# Editing a two-helix minibinder against a DRBM domain

The starting design is a 68-residue minibinder that lays two helices against its target, a DRBM domain-containing protein from Eubacteriales. Structures and binding effects here all come from computation, so read each as a prediction and not a measurement.

Target sequence: MEARKAACKLAYEYIEKNHLYLTISDEIEEPSKEMAINQLEMLARRGYFAIPEYKYLKRHNENGNPVWEVHCYINEAPCSFYKIASSKKEAKKAVAYKMLQYVLENWN

Starting design: SNIRYELRRAIRRLARIMIHLYHILQELEEEAEEGGEEVEEAIESIIEILESLFEILLALEEAFEAAQ

Predicted starting complex, target first:
Amino acid sequence: MEARKAACKLAYEYIEKNHLYLTISDEIEEPSKEMAINQLEMLARRGYFAIPEYKYLKRHNENGNPVWEVHCYINEAPCSFYKIASSKKEAKKAVAYKMLQYVLENWN
Amino acid sequence: SNIRYELRRAIRRLARIMIHLYHILQELEEEAEEGGEEVEEAIESIIEILESLFEILLALEEAFEAAQ
């Protein structure tokens, strides 16, 4: 009895130490646009989905000025998103944040 | 559907069940100091369940690692 109870405690401690109980929303304490690219990559590395892929398209706005259209794809997601910004990095952060919000809402 | 992410979800769900059972075990052990034979039998049953579930959890983790 005592040895078996100690084994149950060790199993509980194993689960806690390795954070095996966390859901996808538990993994991200503070979702943010600034961190979204890294937060999506972390979720992929923890096995929630494949590494996100980004496609970058240079466009021109109504006035002929260059803008960036950036798409974000996750293999397991039924949809993809895009955002447009004056810089590639800002568009990437915006679309990564949009995808992050989507997976946090729908990956339960 | 990606097999890897399905295994991760299965591991998480099983881990949550085991945490619940462990907390129930702790509550029953507090009652056992003044409880009867029925409390002792429930404790034994939960211990047996946790032992079996832990073996399954470890097997799922092996499958998850192999699916890379």

Helix 1 of the binder runs from target E76 and Y48, across the target's L20–T23 loop, and along the target helix bearing Y12, C8 and K5. Helix 2 runs back beside it, covering target R4, C8, A11 and Y14. The middle of the interface is largely nonpolar, with salt bridges toward the edges.

Each round edits the template, the best design so far. All edits are to the binder.

## Round 1: R16L + L50R

R16L + L50R is predicted to bind more weakly. In the template, binder R16 lies against target Y21, hydrogen-bonds to its backbone and forms a salt bridge with target D26, while binder L50 covers target C8. The variant cannot be placed reliably, so its contacts are unknown. Leucine cannot make those polar bonds, and arginine brings charge to a nonpolar spot; either could be responsible.

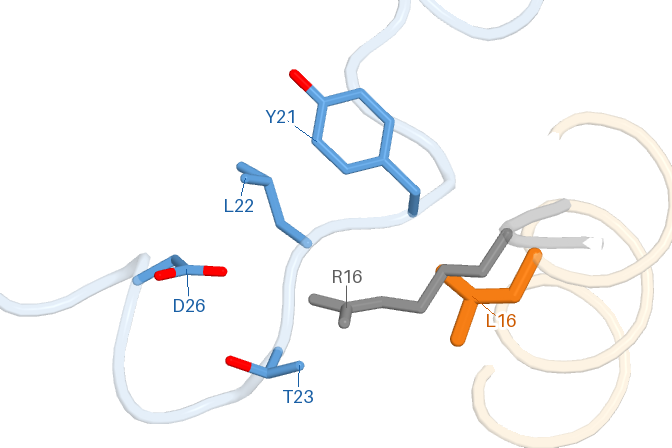
R16L near target Y21, L22, T23 and D26, with the old side chain gray, the new one orange and target residues blue. Only one of the repeated predictions is pictured each time, with dashes for its possible hydrogen bonds; the text follows the consensus of the predictions, so the two can differ.

## Round 2: L57E + E61D

Computed binding goes down with L57E + E61D. Binder L57 touches target I15 and L20, but glutamate reaches only L20. The shorter D61 keeps the hydrogen bond to target Y14 without resting against it. Binder Y5 also loses target Y48, and binder A15 loses target I15. Thinner nonpolar coverage is a plausible cause, though the two edits cannot be separated.

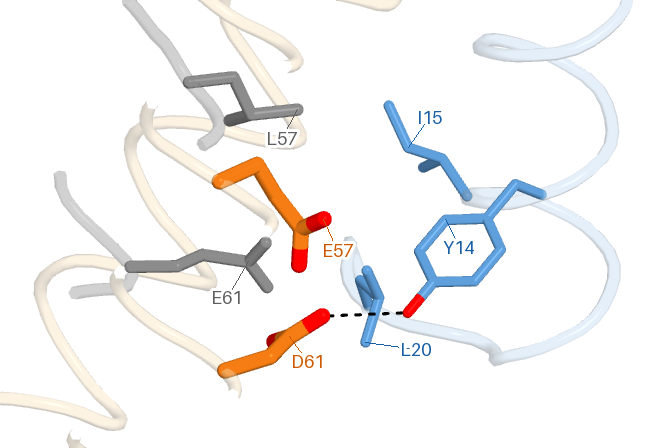
L57E + E61D beside target Y14, I15 and L20.

## Round 3: Y5R

Y5R leaves predicted binding about where it was. The side chain gives up target Y48 and E76 for target W107. Binder R8 gains a hydrogen bond to target Y48, while binder R12 leaves that ring and trades its backbone bond at target L22 for one at N108. Gains and losses seem to cancel, and the template stays.

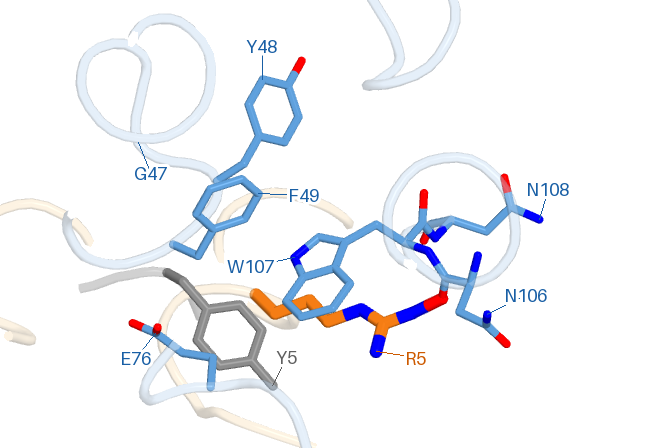
Y5R among target G47, Y48, F49, E76 and N106–N108.

## Round 4: L25M

L25M is predicted to be harmless but brings no gain. Leucine and methionine both only graze target C8, so this nonpolar swap changes little at the interface.

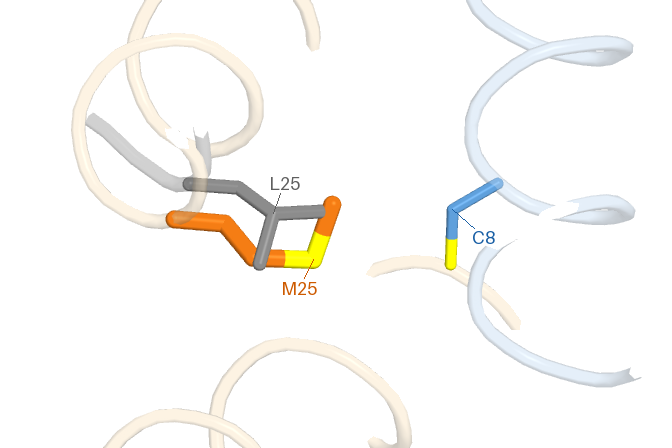
L25M near target C8.

## Round 5: R4Y

With R4Y, computed binding holds steady. Binder R4 just brushes target R45 and G47, and tyrosine brushes only G47. Binder N2 loses target E76, and binder I11 and L57 lose target L20, at no apparent net cost. The edit is not kept.

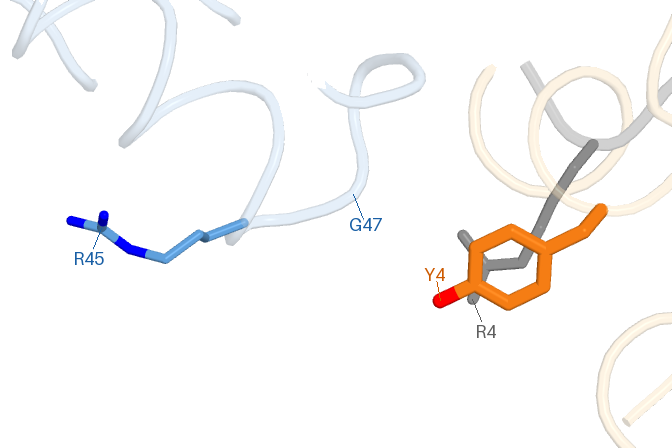
R4Y near target R45 and G47.

## Round 6: E55S

E55S is expected neither to help nor to hurt. Neither side chain keeps a consistent contact with the target, which probably explains why the charge is dispensable.

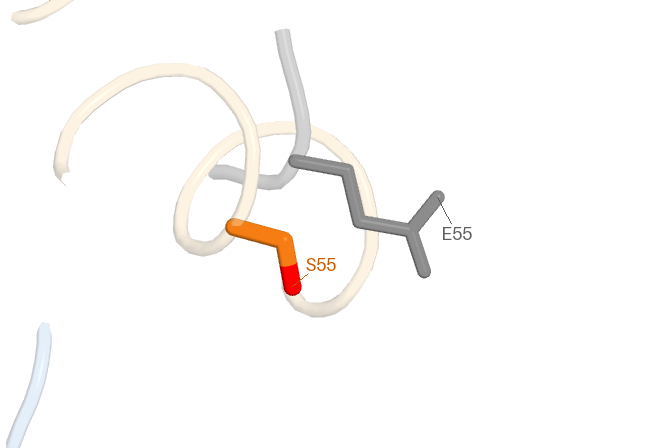
E55S, with no target residue close enough to draw.

## Round 7: N2K + R12N

N2K + R12N is predicted to bind about as well as the template. Binder K2 only skims target E76, where asparagine sat against it. Binder R12 spreads over target Y21, L22, T23 and Y48 and bonds to the L22 backbone; asparagine gives up that coverage but hydrogen-bonds to the backbones of both Y21 and L22. Binder R8 moves onto target Y48, while binder Y5 and A15 lose target E76 and Y21, respectively. The exchange looks even, and the template stands.

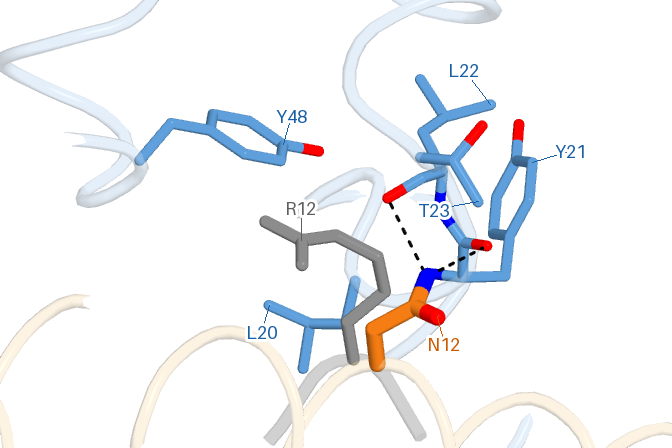
R12N beside target L20–T23 and Y48.

## Round 8: Y22P + L57F

Y22P + L57F is predicted to be very harmful. In the template, binder Y22 lies across target C8, K9 and Y12, and binder L57 meets target I15 and L20. The variant has no dependable modeled position. Proline removes a broad aromatic surface and may bend helix 1, while phenylalanine may crowd its site, so the blame cannot be assigned.

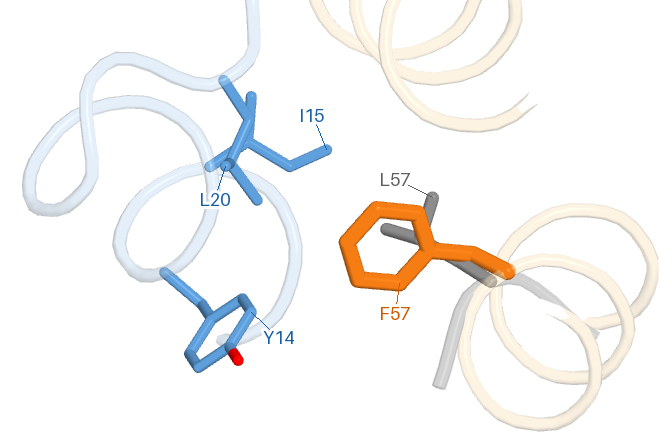
L57F beside target Y14, I15 and L20.

## Round 9: A15F

Computed binding drops sharply with A15F. Binder A15 nestles its methyl group among target I15, L20 and Y21. With phenylalanine, the binding arrangement becomes too uncertain to read. The ring probably has no room and holds the helix away from the target.

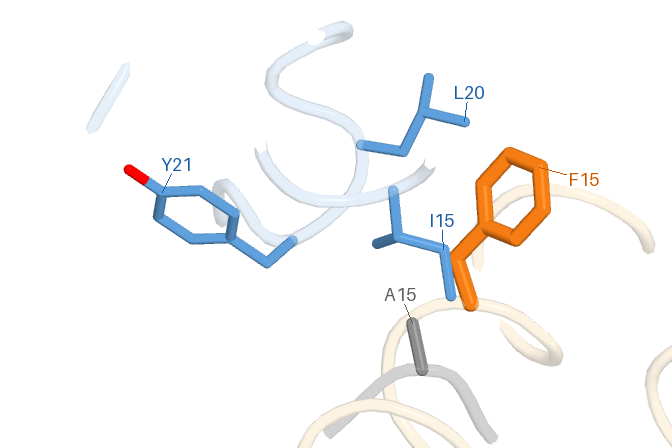
A15F among target I15, L20 and Y21.

## Round 10: R12P

R12P is predicted to bind more tightly and becomes the template. Proline keeps contact with target Y21, L22 and T23, but loses arginine's reach to Y48 and its bond to the L22 backbone. Binder R8 now rests on target Y48 and hydrogen-bonds to it, and binder R9 meets target W107. Binder N2 and I11 slip from target E76 and L20.

Proline usually strains a helix, yet here its compact ring may suit the target loop while making room for R8. Room alone is unlikely to be the answer, since R8 also reaches Y48 in rounds 3 and 7 without a gain.

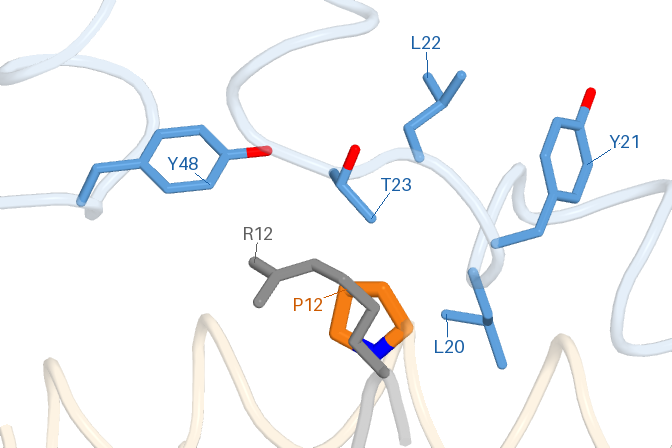
R12P beside target L20–T23 and Y48.

## Round 11: E29N

E29N makes no real difference to computed binding. The salt bridge to target K5 becomes a hydrogen bond, the side chains stay in contact, and binder L25 settles against target C8. A neutral polar partner seems enough for this lysine, but the template keeps E29.

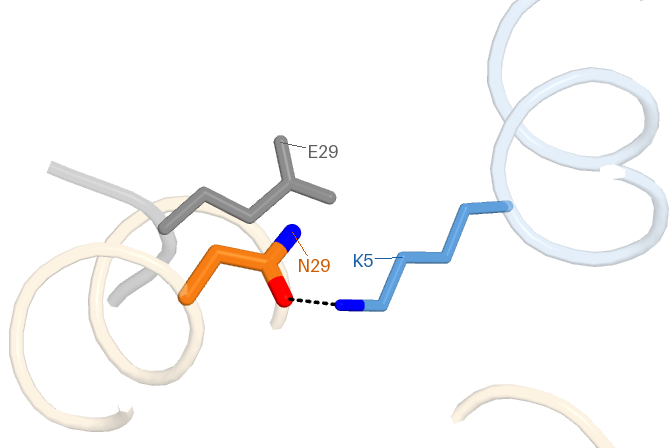
E29N beside target K5.

## Round 12: Y5A

Y5A is expected to help, and it is carried forward. In the current template, binder Y5 spans target G47, Y48, F49, A50 and E76; alanine touches only E76. The backbone of binder S1 gains a hydrogen bond to E76, binder I11 regains target L20, and binder R16 loses target T23. A small side chain may let the end of helix 1 seat better, which would fit the lack of gain from bulky arginine in round 3.

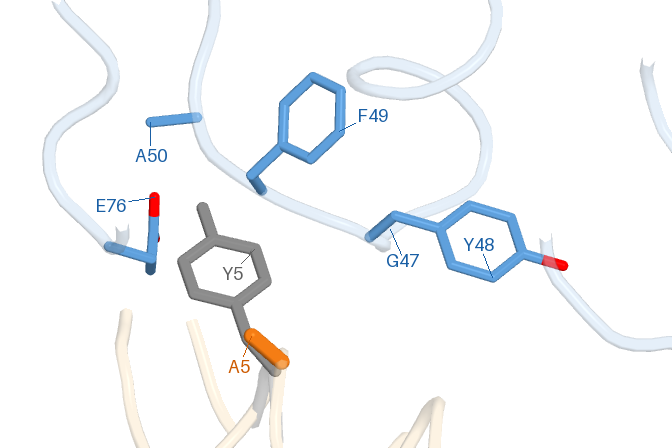
Y5A beside target G47–A50 and E76.

## Round 13: N2K + P12N

N2K + P12N is predicted to bind much more weakly. Binder K2 makes fuller contact with target E76 than N2 does. Binder N12 again bonds to the backbones of target Y21 and L22, but loses proline's close fit along Y21–T23. Binder R9 leaves target W107, binder R13 loses its bond to the target N108 backbone, and binder E61 leaves target L20.

The same two residues are neutral in round 7, where the template has R12 and Y5. Here they probably undo the fit gained since then, though neither edit is tested alone.

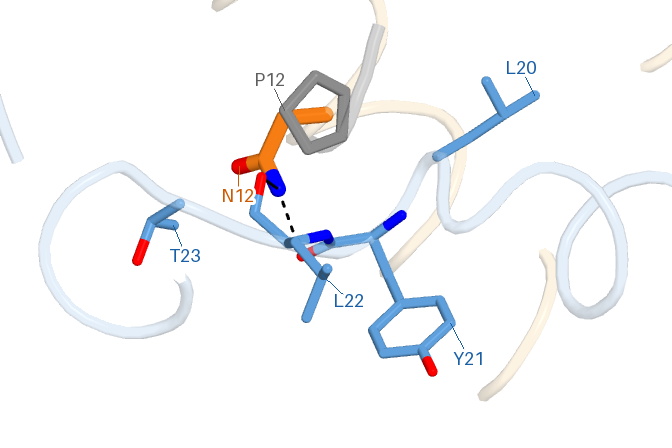
P12N beside target L20–T23.

## Round 14: I47V

Computed binding is essentially unchanged by I47V. Isoleucine contacts target R4, K5 and C8; valine keeps R4 and C8 and exchanges K5 for M1. A slightly smaller branched, nonpolar residue appears to serve equally well, and I47 stays.

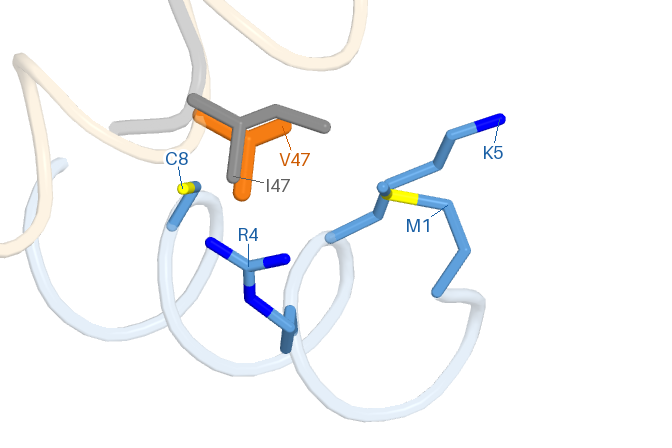
I47V among target M1, R4, K5 and C8.

## Round 15: L58V

L58V is predicted to be neutral and is not adopted. The shorter valine falls out of regular contact with target Y14, and binder I11 loses target L20. Binder F54 and E61 still cover Y14, which may make leucine's share expendable.

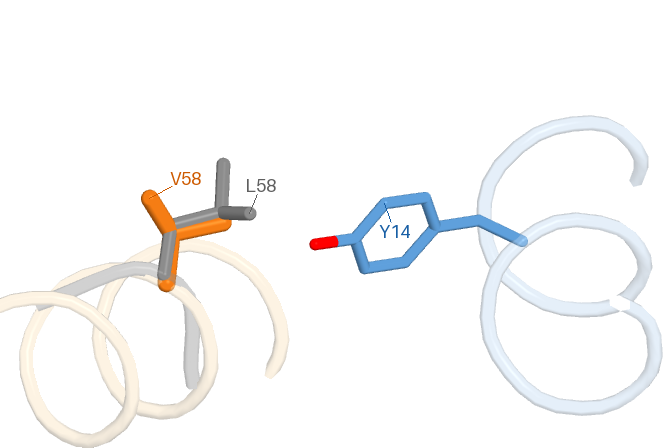
L58V near target Y14.

## Round 16: M18R + I47T

M18R + I47T is expected to hurt badly. In the template, binder M18 leans on target I15, and binder I47 on target R4, K5 and C8. No trustworthy placement emerges for the variant. Both edits put polar groups into nonpolar contacts. Burying a charge beside I15 looks costly, but threonine's hydroxyl could also hurt where the similarly sized valine is tolerated.

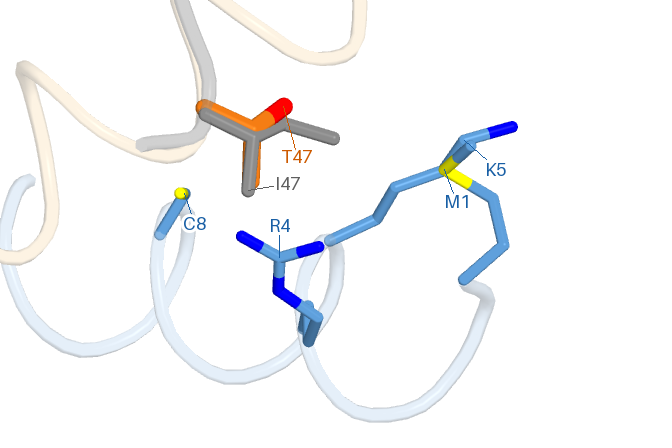
I47T near target M1, R4, K5 and C8, with the variant laid onto the earlier design's pose.

## Round 17: N2I + E48D

Computed binding goes up with N2I + E48D, and both edits enter the template. Binder N2 hardly reaches target E76, whereas isoleucine rests against it, presumably along its carbon stem. Binder E48 only grazes target R4, whereas the shorter aspartate forms a salt bridge with it. Either contact, or both, could account for the gain.

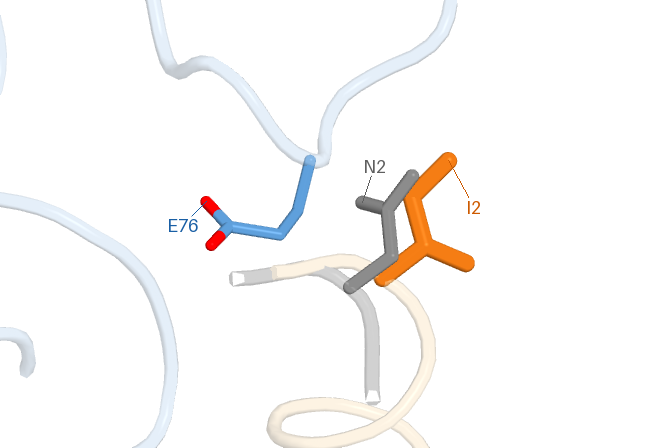
N2I beside target E76.

## The final design

The best design overall carries N2I + Y5A + R12P + E48D. It is predicted to bind much more tightly than the start, and its interface is modeled with confidence.

Final design: SIIRAELRRAIPRLARIMIHLYHILQELEEEAEEGGEEVEEAIESIIDILESLFEILLALEEAFEAAQ

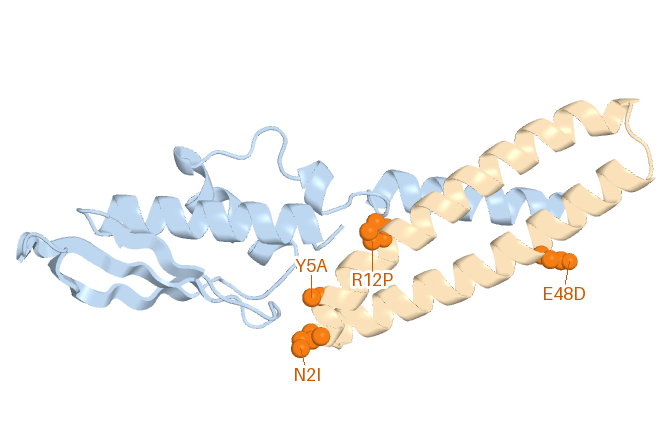
The final complex, with the target pale blue, the binder pale orange and side chains that differ from the start as orange spheres.

## What this target wants from a binder

The predictions favor a close-fitting nonpolar center over target I15, L20 and Y21: a small residue at binder position 15, surrounded by binder I11, M18, I19 and L57. Binder Y22, I47 and L50 extend the coverage to target C8, and binder F54 to target A11 and Y14. Valine also serves at position 47.

Along the early part of helix 1, they favor compact side chains: proline at position 12 against the target's Y21–T23 loop, and alanine at position 5 beside target E76. Isoleucine at position 2 is favored together with aspartate at position 48.

Polar partners line the modeled rim. Binder R8 meets target E27, Y48 and the R46 backbone, and binder R16 meets target D26 and the Y21 backbone. Binder D48 and E51 pair with target R4, and binder E61 hydrogen-bonds to target Y14. Target K5 accepts glutamate or asparagine at binder position 29. Binder positions 4, 25, 55 and 58 tolerate the substitutions tried.

The clearest thing to avoid is bulk at binder position 15. The predictions also argue against charge at positions 18, 50 and 57, losing R16, proline at 22, and replacing P12 with asparagine, though each of those warnings comes from paired edits and is less certain.